# Designing a minibinder for VPS36

The target is vacuolar protein-sorting-associated protein 36 (VPS36), a subunit of the ESCRT-II sorting complex. The binder is a 78-residue helical miniprotein.

Target sequence, possibly one domain of the protein: MGTPTRSPGTHGSGTHYHMQLAKQLGDILLAPLEERGGMMALTEVYCLVNRARGMELLSPEDLVNACKMLEPLKLPLRLRIFDSGVMVVQLQSHSEEEMIASALDNVSEKGSLTSEEFAKLLGLSVLLAKERLLLAEKMGHLCRDDSVEGLRFYPNLF

Starting binder: SEEELYERKAEEFMERLEEIAERRGVDLEGDEPIDRDAFQEFFRLYVDYRPYILSPYENELFDEGAELISRLFRRALQ

Backbone model:
């Protein structure tokens, strides 16, 4: 863990440090999130934030604690953890219902999609495309065919 | 060719990922906590290969390795 100018816990100011960091996240991440479909894996967030902050690396814990402050501070971002354990930061304006509907619409239009095909259509990483498809399946809109050739998703027509 | 280079980089990426895991005693398929230094080494590997991971070319090794590193983030918090 890097040492901030005011050490966490020394003056009871760890929360203040994470609040300051969360505000920085809002400044750094808003435009990239808008450009990347409203969602970004935490590994990418960590890469961008460390690059923007300069030489001293954040601890993973400091980043996540700051991300947990995004919603209480009413910033336009939030932390989300998928069932797989993948952590993302996403735009508050990015509706889960719209994300699920988009996955269903794209799969329906094409007849079926793999995660790789969906990623290419949306300009997303395969990781995040997969999470979107899994969510739509969990909600009953898609079903999967898990063959030796990989996962392919179909509309759930029932 | 550019596609052949991409595929060689994917194999290299997974070999280095597995080398770090073996050296650090990290079970990539497990849920046990990992220390911060181990996570930072995995994260450095992600950074080194990020242009390929984010590339429009597809390779299962990059997708798999990137998912594993993404999940390690959570394990480093424990």
């Amino acid at each position: 863990m890097g040492t901030p100018t005011r050490s966490p816990g020394t003056h009871g100011s760890g929360t203040h440090y994470h609040m300051q960091l969360a505000k920085q996240l809002g400044d750094i991440l808003l435009a990239p999130l808008e450009e990347r479909g409203g969602m970004m894996a935490l590994t990418e967030v960590y890469c961008l934030v460390n690059r923007a902050r300069g030489m001293e690396l954040l601890s993973p814990e400091d980043l996540v604690n700051a991300c947990k402050m995004l919603e209480p501070l009413k910033l336009p971002l939030r932390l989300r953890i998928f069932d797989s354990g993948v952590m993302v930061v996403q735009l508050q304006s990015h509706s889960e219902e719209e994300m699920i509907a988009s996955a269903l619409d794209n799969v329906s239009e094409k007849g079926s999609l793999t995660s790789e095909e969906f990623a290419k259509l949306l300009g997303l990483s395969v990781l995040l495309a997969k999470e979107r498809l899994l969510l739509a399946e969990k909600m009953g809109h898609l079903c999967r065919d898990d063959s030796v050739e990989g996962l392919r998703f179909y509309p759930n027509l029932f | 060719s550019e596609e052949e280079l991409y595929e060689r980089k994917a194999e290299e990426f997974m070999e280095r990922l597995e080398e770090i895991a073996e050296r650090r005693g990290v079970d990539l398929e497990g849920d046990e906590p990992i220390d911060r230094d181990a996570f930072q080494e995995f994260f450095r590997l992600y950074v080194d290969y990020r242009p390929y991971i984010l590339s429009p070319y597809e390779n299962e090794l990059f997708d798999e390795g990137a998912e594993l590193i993404s999940r390690l983030f959570r394990r480093a918090l424990q």

The site is mostly helical. It includes a largely nonpolar patch around the target's Tyr46, Pro60, Val64 and Met87, along with charged residues such as Glu44, Arg51, Glu61 and Lys130. The binder meets it with its second and third helices.

All structures and outcomes here are model predictions, untested by experiment. Each trial mutates the best design so far, called the baseline.

## R74M

Does R74M damage binding to the target? It does; predicted binding suffers. The binder's Arg74, in helix 3, lies against the target's Ile81 and Met87. Methionine keeps Met87 but trades Ile81 for Gly85 and Val86, and the binder's Phe73 loses the target's Val64. Arginine's reach or charge may suit this spot better. The baseline stays.

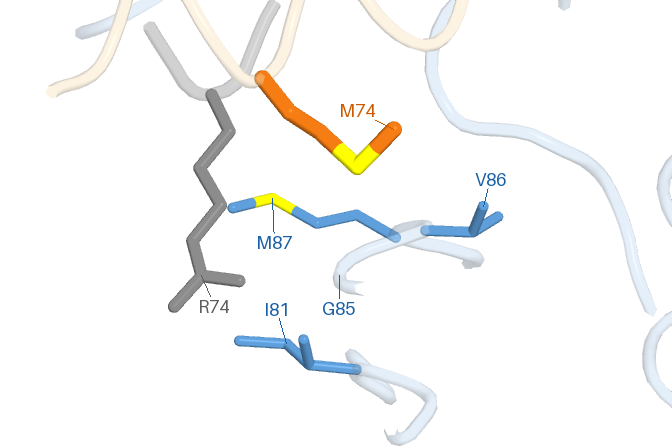
R74M beside the target's Ile81, Gly85, Val86 and Met87, with the old side chain gray, the new one orange and target residues blue. In every panel, a dashed line is a polar contact in that particular model; some don't hold up in repeat predictions, and the text doesn't count them.

## Q40W/E58R

Is Q40W/E58R likely to hurt the interaction? Yes, the model suggests so. In helix 2, Gln40 hydrogen-bonds to the target's Tyr46, whereas tryptophan only rests against Tyr46 and Leu57. Loop position 58 just grazes the target as either residue. The binder's Arg74 and Leu77 both lose the target's Met87, so the pair may shift helix 3. Neither mutation is kept.

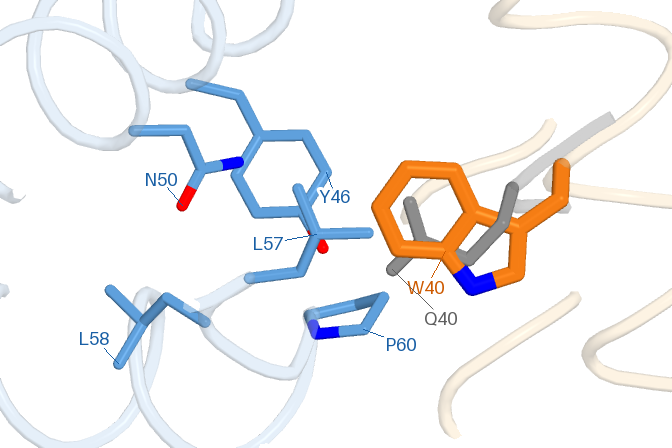
Q40W near the target's Tyr46, Leu57 and Pro60.

## Q40N/Y46F

What is the predicted outcome of Q40N/Y46F? A large reduction in binding, with no reliable pose. Asparagine shortens the side chain that reaches the target's Tyr46, and phenylalanine removes the hydroxyl from the binder's own Tyr46, which hydrogen-bonds to the target's Glu44. Two polar links from helix 2 are at risk together, so their shares cannot be separated. The baseline stands.

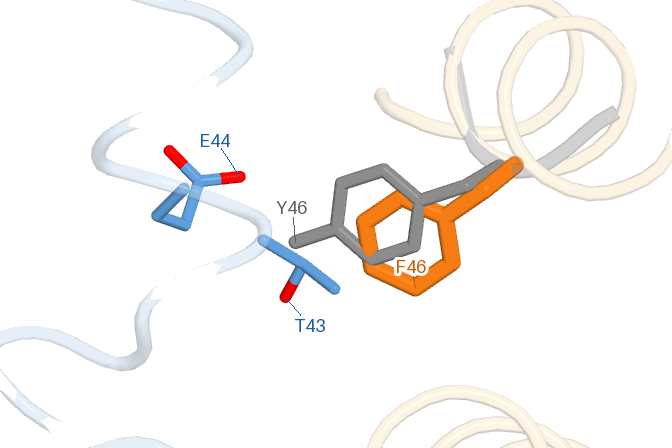
Y46F, laid onto the baseline's pose, near the target's Thr43 and Glu44.

## R36S/F43I

Which way does predicted affinity move with R36S/F43I? Downward, and the model cannot place the binder confidently. In helix 2, Arg36 only brushes the target's Ser59, Pro60 and Glu61, while Phe43 sits against its Tyr46 and Cys47. Branched isoleucine may substitute poorly for a flat ring, though the serine could also contribute. Both are dropped.

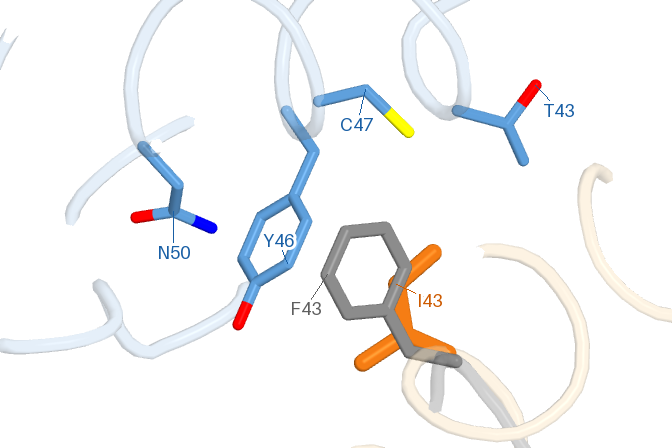
F43I beside the target's Thr43, Tyr46 and Cys47.

## S70Q/F73M

Does S70Q/F73M weaken binding? It does; predicted binding suffers greatly, and no dependable pose emerges. Ser70 in helix 3 makes only glancing contact, but Phe73 nestles among the target's Leu42, Thr43, Tyr46, Pro60, Leu63 and Val64. Flexible methionine may fill that hollow less well than a rigid ring, and the longer glutamine may add crowding. The baseline is unchanged.

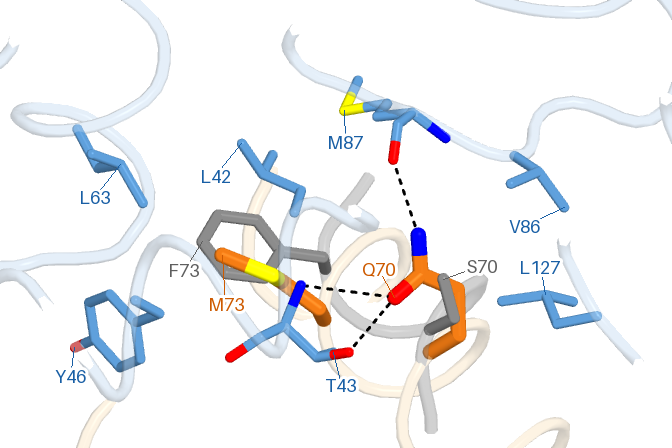
S70Q/F73M near the target's Leu42, Thr43, Tyr46, Leu63 and Leu127.

## L54F/R74E

Is L54F/R74E likely to harm the interaction? Yes, severely in the model, which finds no trustworthy pose. Leu54 in helix 2 hardly reaches the target's Glu44, and phenylalanine adds bulk there. Glutamate replaces the long, positive Arg74 with a shorter acid by the target's nonpolar Ile81 and Met87. The loss fits a preference for arginine, although this pair cannot establish it. Neither is retained.

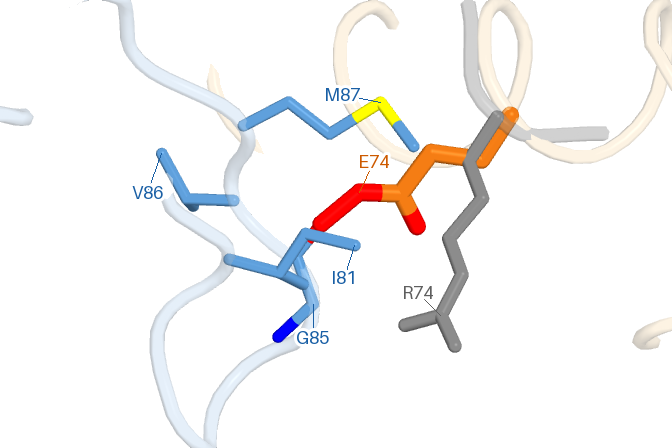
R74E beside the target's Ile81, Gly85, Val86 and Met87.

## E58V/A66E

What does E58V/A66E do to predicted binding? It improves it. Ala66 in helix 3 has no lasting target contact, while glutamate hydrogen-bonds to the target's Ser125 and leans on Leu127. In the loop, Glu58 skims the target's Glu116 and Lys120; valine makes no steady contact but removes an acid from near Glu116.

The binder's Ile69 also gains the target's Thr43, while Gln40 gives up its hydrogen bond to the target's Tyr46. Either mutation could be responsible, and both enter the baseline.

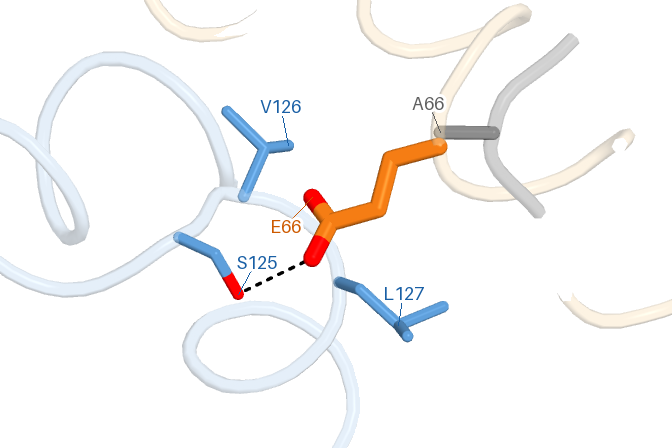
A66E beside the target's Ser125, Val126 and Leu127.

## F43K/P56L

In which direction does F43K/P56L move predicted affinity? Sharply downward, leaving the pose uncertain. Lysine puts a charge where the binder's Phe43 covers the target's Tyr46 and Cys47, a surface that probably prefers a ring. Pro56 has no steady target contact, but replacing it could loosen the binder's loop. The baseline remains E58V/A66E.

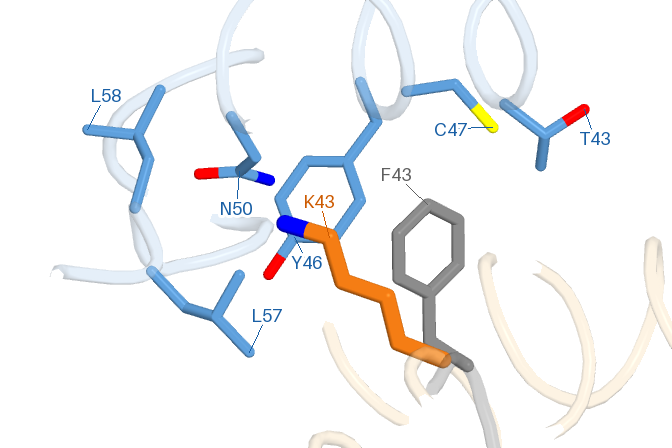
F43K, laid onto the baseline's pose, near the target's Thr43, Tyr46 and Cys47.

## Q40T/S70T

Does Q40T/S70T impair binding? It does; predicted binding falls. Thr40 touches the target's Leu57 as Gln40 now does, and position 70 remains at the margin of the interface. The binder's Phe73 loses the target's Leu63. Threonine's branching is somewhat unfavorable in helices, but the contacts explain little. Both mutations are discarded.

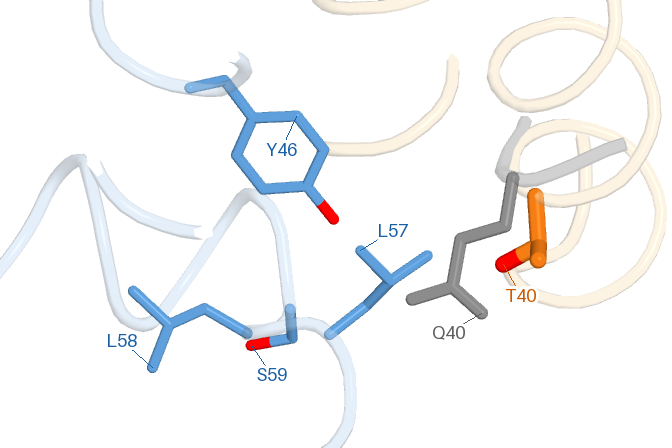
Q40T near the target's Tyr46, Leu57 and Ser59.

## E66K/F73Y

Would E66K/F73Y be expected to hurt the interaction? Yes, greatly, and the model settles on no convincing pose. Lysine reverses the charge of the binder's Glu66, which hydrogen-bonds to the target's Ser125. Tyrosine adds a hydroxyl to Phe73 in its mostly nonpolar hollow, where there may be neither room nor a bonding partner. Either could be costly, and the baseline stays.

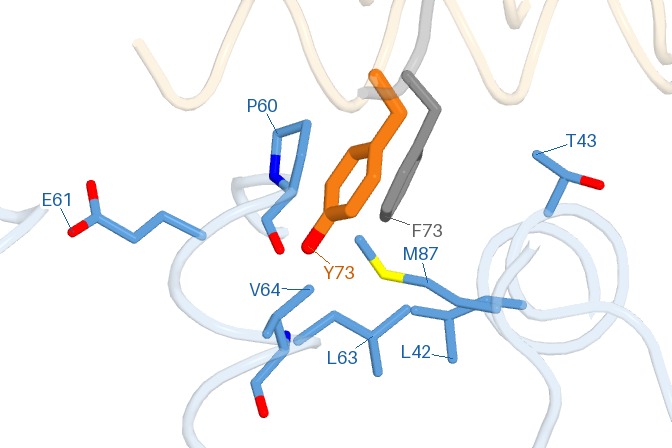
F73Y, laid onto the baseline's pose, among the target's Leu42, Pro60, Leu63, Val64 and Met87.

## L54N/L72I

What is the predicted result of L54N/L72I? A large improvement in binding. Neither position 54 in helix 2 nor position 72 in helix 3 touches the target steadily, before or after. Elsewhere, the binder's Val47 gains the target's Tyr46 and Cys47, and the binder's Tyr46 gains Thr43. The binder's Arg50 moves away from the target's like-charged Arg51, while Glu66 loses its target contacts.

The effect appears indirect, perhaps through a change in how the helices sit. Both mutations join the baseline.

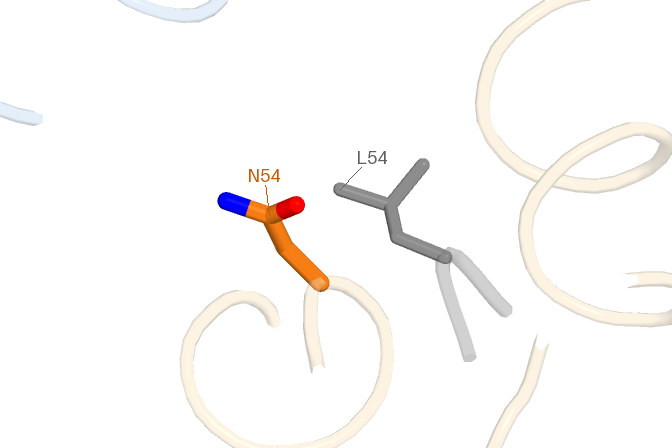
L54N, with no target residue close enough to be drawn.

## R44K/F62N

Where does predicted affinity go with R44K/F62N? Down. Lysine at position 44 in helix 2 preserves arginine's charge and its contact with the target's Leu57. Position 62 in helix 3 has no steady target contact either way, but losing its ring might weaken the binder's own packing. The binder's Val47 loses the target's Tyr46 and a backbone hydrogen bond with Arg51. The pair is set aside.

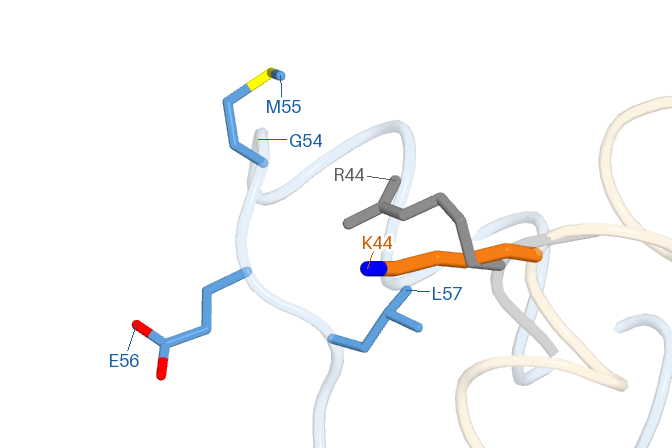
R44K near the target's Met55, Glu56 and Leu57.

## R74E/L77I

Does R74E/L77I compromise binding? It does; predicted binding suffers heavily. The binder's Arg74 now lies on the target's Gly85 and Val86, and glutamate keeps only Gly85. Ile77 touches the same target residues as Leu77: Pro60, Glu61, Val64 and Met87. Every replacement of Arg74 so far accompanies a loss, which casts suspicion on the glutamate, though isoleucine's shape may also matter. The baseline holds.

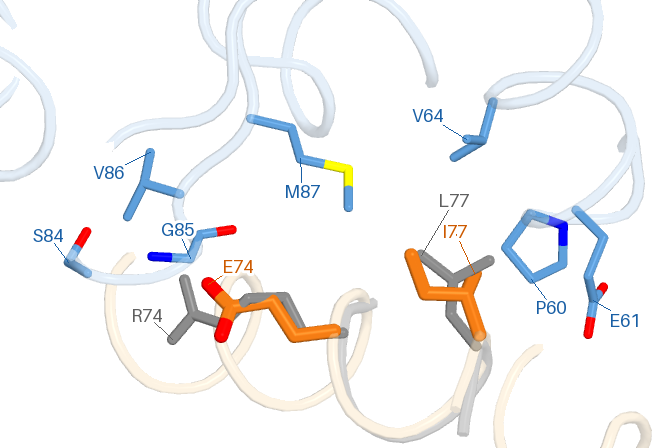
R74E/L77I near the target's Pro60, Glu61, Val64, Gly85, Val86 and Met87.

## D63W/L77E

Is D63W/L77E likely to set the interaction back? Yes, by a wide margin in the prediction, with no reliable pose. In helix 3, bulky tryptophan replaces Asp63 beside the target's Glu116 and Val126. Glutamate at 77 brings a charge to the target's nonpolar Pro60, Val64 and Met87, close to its acidic Glu61. That mismatch is plausible as a cause but is not isolated. Neither mutation is carried forward.

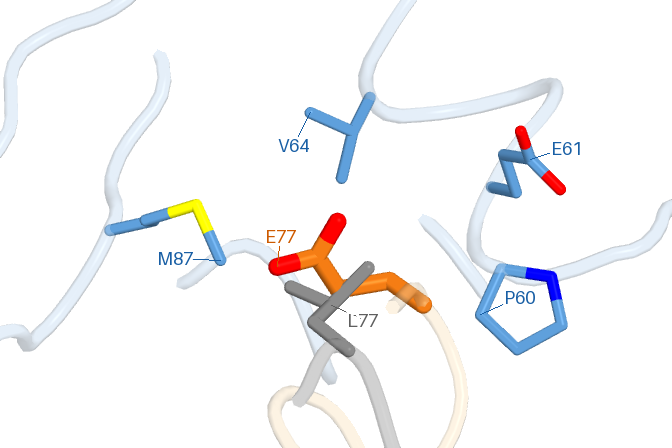
L77E among the target's Pro60, Glu61, Val64 and Met87.

## S70D

What is the predicted binding outcome of S70D? No meaningful shift. Serine and aspartate at this helix 3 position both touch the target's Leu127, and the binder's Glu66 regains contact with it too. The position seems to tolerate a small acid without benefiting. The baseline keeps serine.

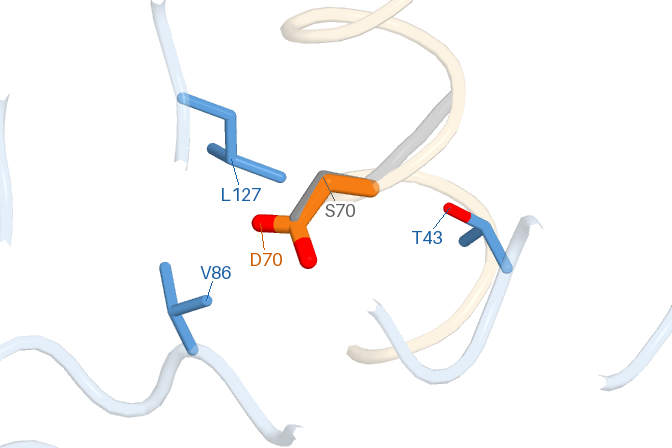
S70D near the target's Thr43, Val86 and Leu127.

## R36Y/E67D

Which way does R36Y/E67D shift predicted affinity? Steeply downward. The binder's Arg36 now forms a salt bridge with the target's Glu61, and Glu67 in helix 3 forms one with the target's Lys130. Tyr36 instead hydrogen-bonds to the backbone of the target's Leu57 and lies along Leu58, Ser59 and Pro60. The shorter Asp67 no longer pairs with Lys130. The new contacts apparently cannot repay two lost bridges, and the baseline stays.

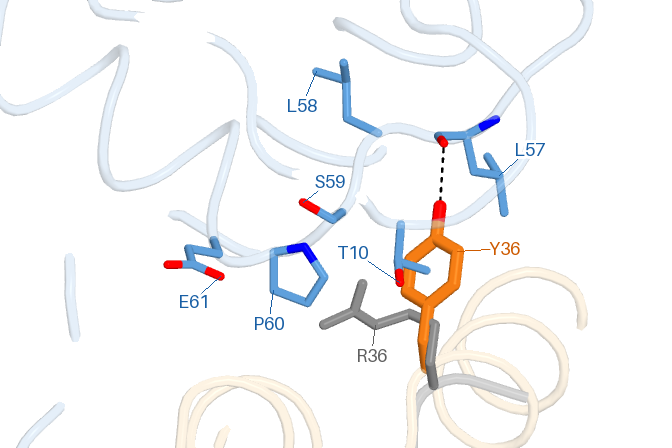
R36Y beside the target's Leu57, Leu58, Ser59, Pro60 and Glu61.

## V47D

Does V47D damage binding? It doesn't; predicted binding improves. Val47 in helix 2 touches the target's Tyr46, Cys47 and Arg51, with a backbone hydrogen bond to the last. Aspartate gives up Tyr46 and that bond but forms a salt bridge with Arg51. The binder's Tyr46 also gains a hydrogen bond to the target's Thr43.

Charge pairing probably drives the gain, even though the binder's Arg50 now sits near the target's Arg36 and Arg51. V47D enters the baseline.

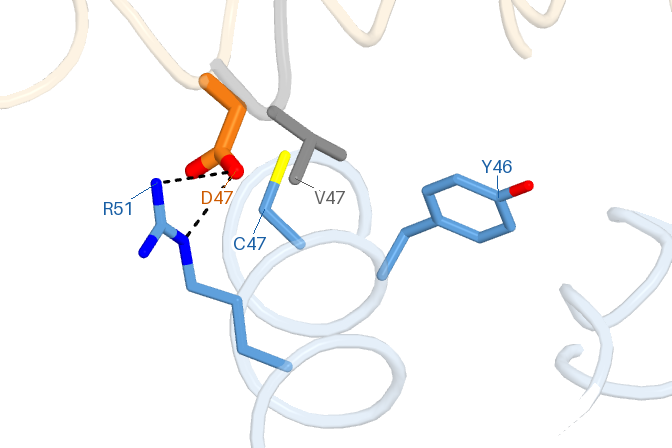
V47D beside the target's Tyr46, Cys47 and Arg51.

## D63A

Is D63A likely to hurt the interaction? No, predicted binding stays about the same. Alanine keeps the binder's contact with the target's Val126 and removes a negative charge near its Glu116. The binder's Glu66 gains hydrogen bonds to the target's Ser125 and the backbone of Leu127. These apparent benefits bring no net gain, for reasons the contacts leave unclear. The baseline keeps Asp63.

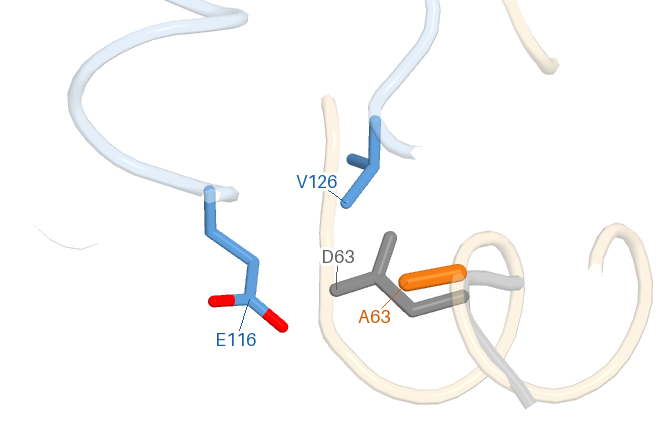
D63A near the target's Glu116 and Val126.

## The final design

The best design carries V47D/L54N/E58V/A66E/L72I. It is predicted to bind far better than the starting binder, and its modelled interface is confident.

Final binder: SEEELYERKAEEFMERLEEIAERRGVDLEGDEPIDRDAFQEFFRLYDDYRPYINSPYVNELFDEGEELISRIFRRALQ

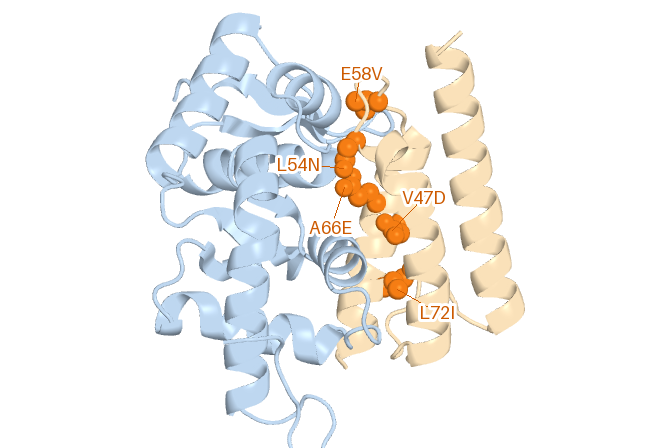
The final complex, with the target pale blue, the binder pale orange and side chains that differ from the start shown as orange spheres.

## What this target wants from a binder

The predictions favor a nonpolar center. The binder's Phe73 fills the hollow around the target's Leu42, Tyr46, Pro60 and Val64, with Leu77 alongside. Its Phe39 and Phe43 cover the target's Tyr46, and its own Tyr46 hydrogen-bonds to the target's Thr43. Every variant altering binder position 43, 46, 73 or 77 fares worse, though always with a second mutation present.

Around that center, the models favor complementary charges. The binder's Asp47 pairs with the target's Arg51, the best-isolated gain. Its Arg36, Arg50 and Glu67 pair with the target's Glu61, Glu44 and Lys130, respectively. Arginine is also preferred at binder position 74, against the target's strand at Gly85 and Met87.

The predictions support keeping Val58 with Glu66 and Asn54 with Ile72 as pairs, the latter despite having no direct contact. Binder positions 63 and 70 tolerate alanine and aspartate, respectively. The changes to avoid, on this computed evidence, are putting charges or hydroxyls into the nonpolar center, replacing its rings, and shortening or removing side chains that form salt bridges.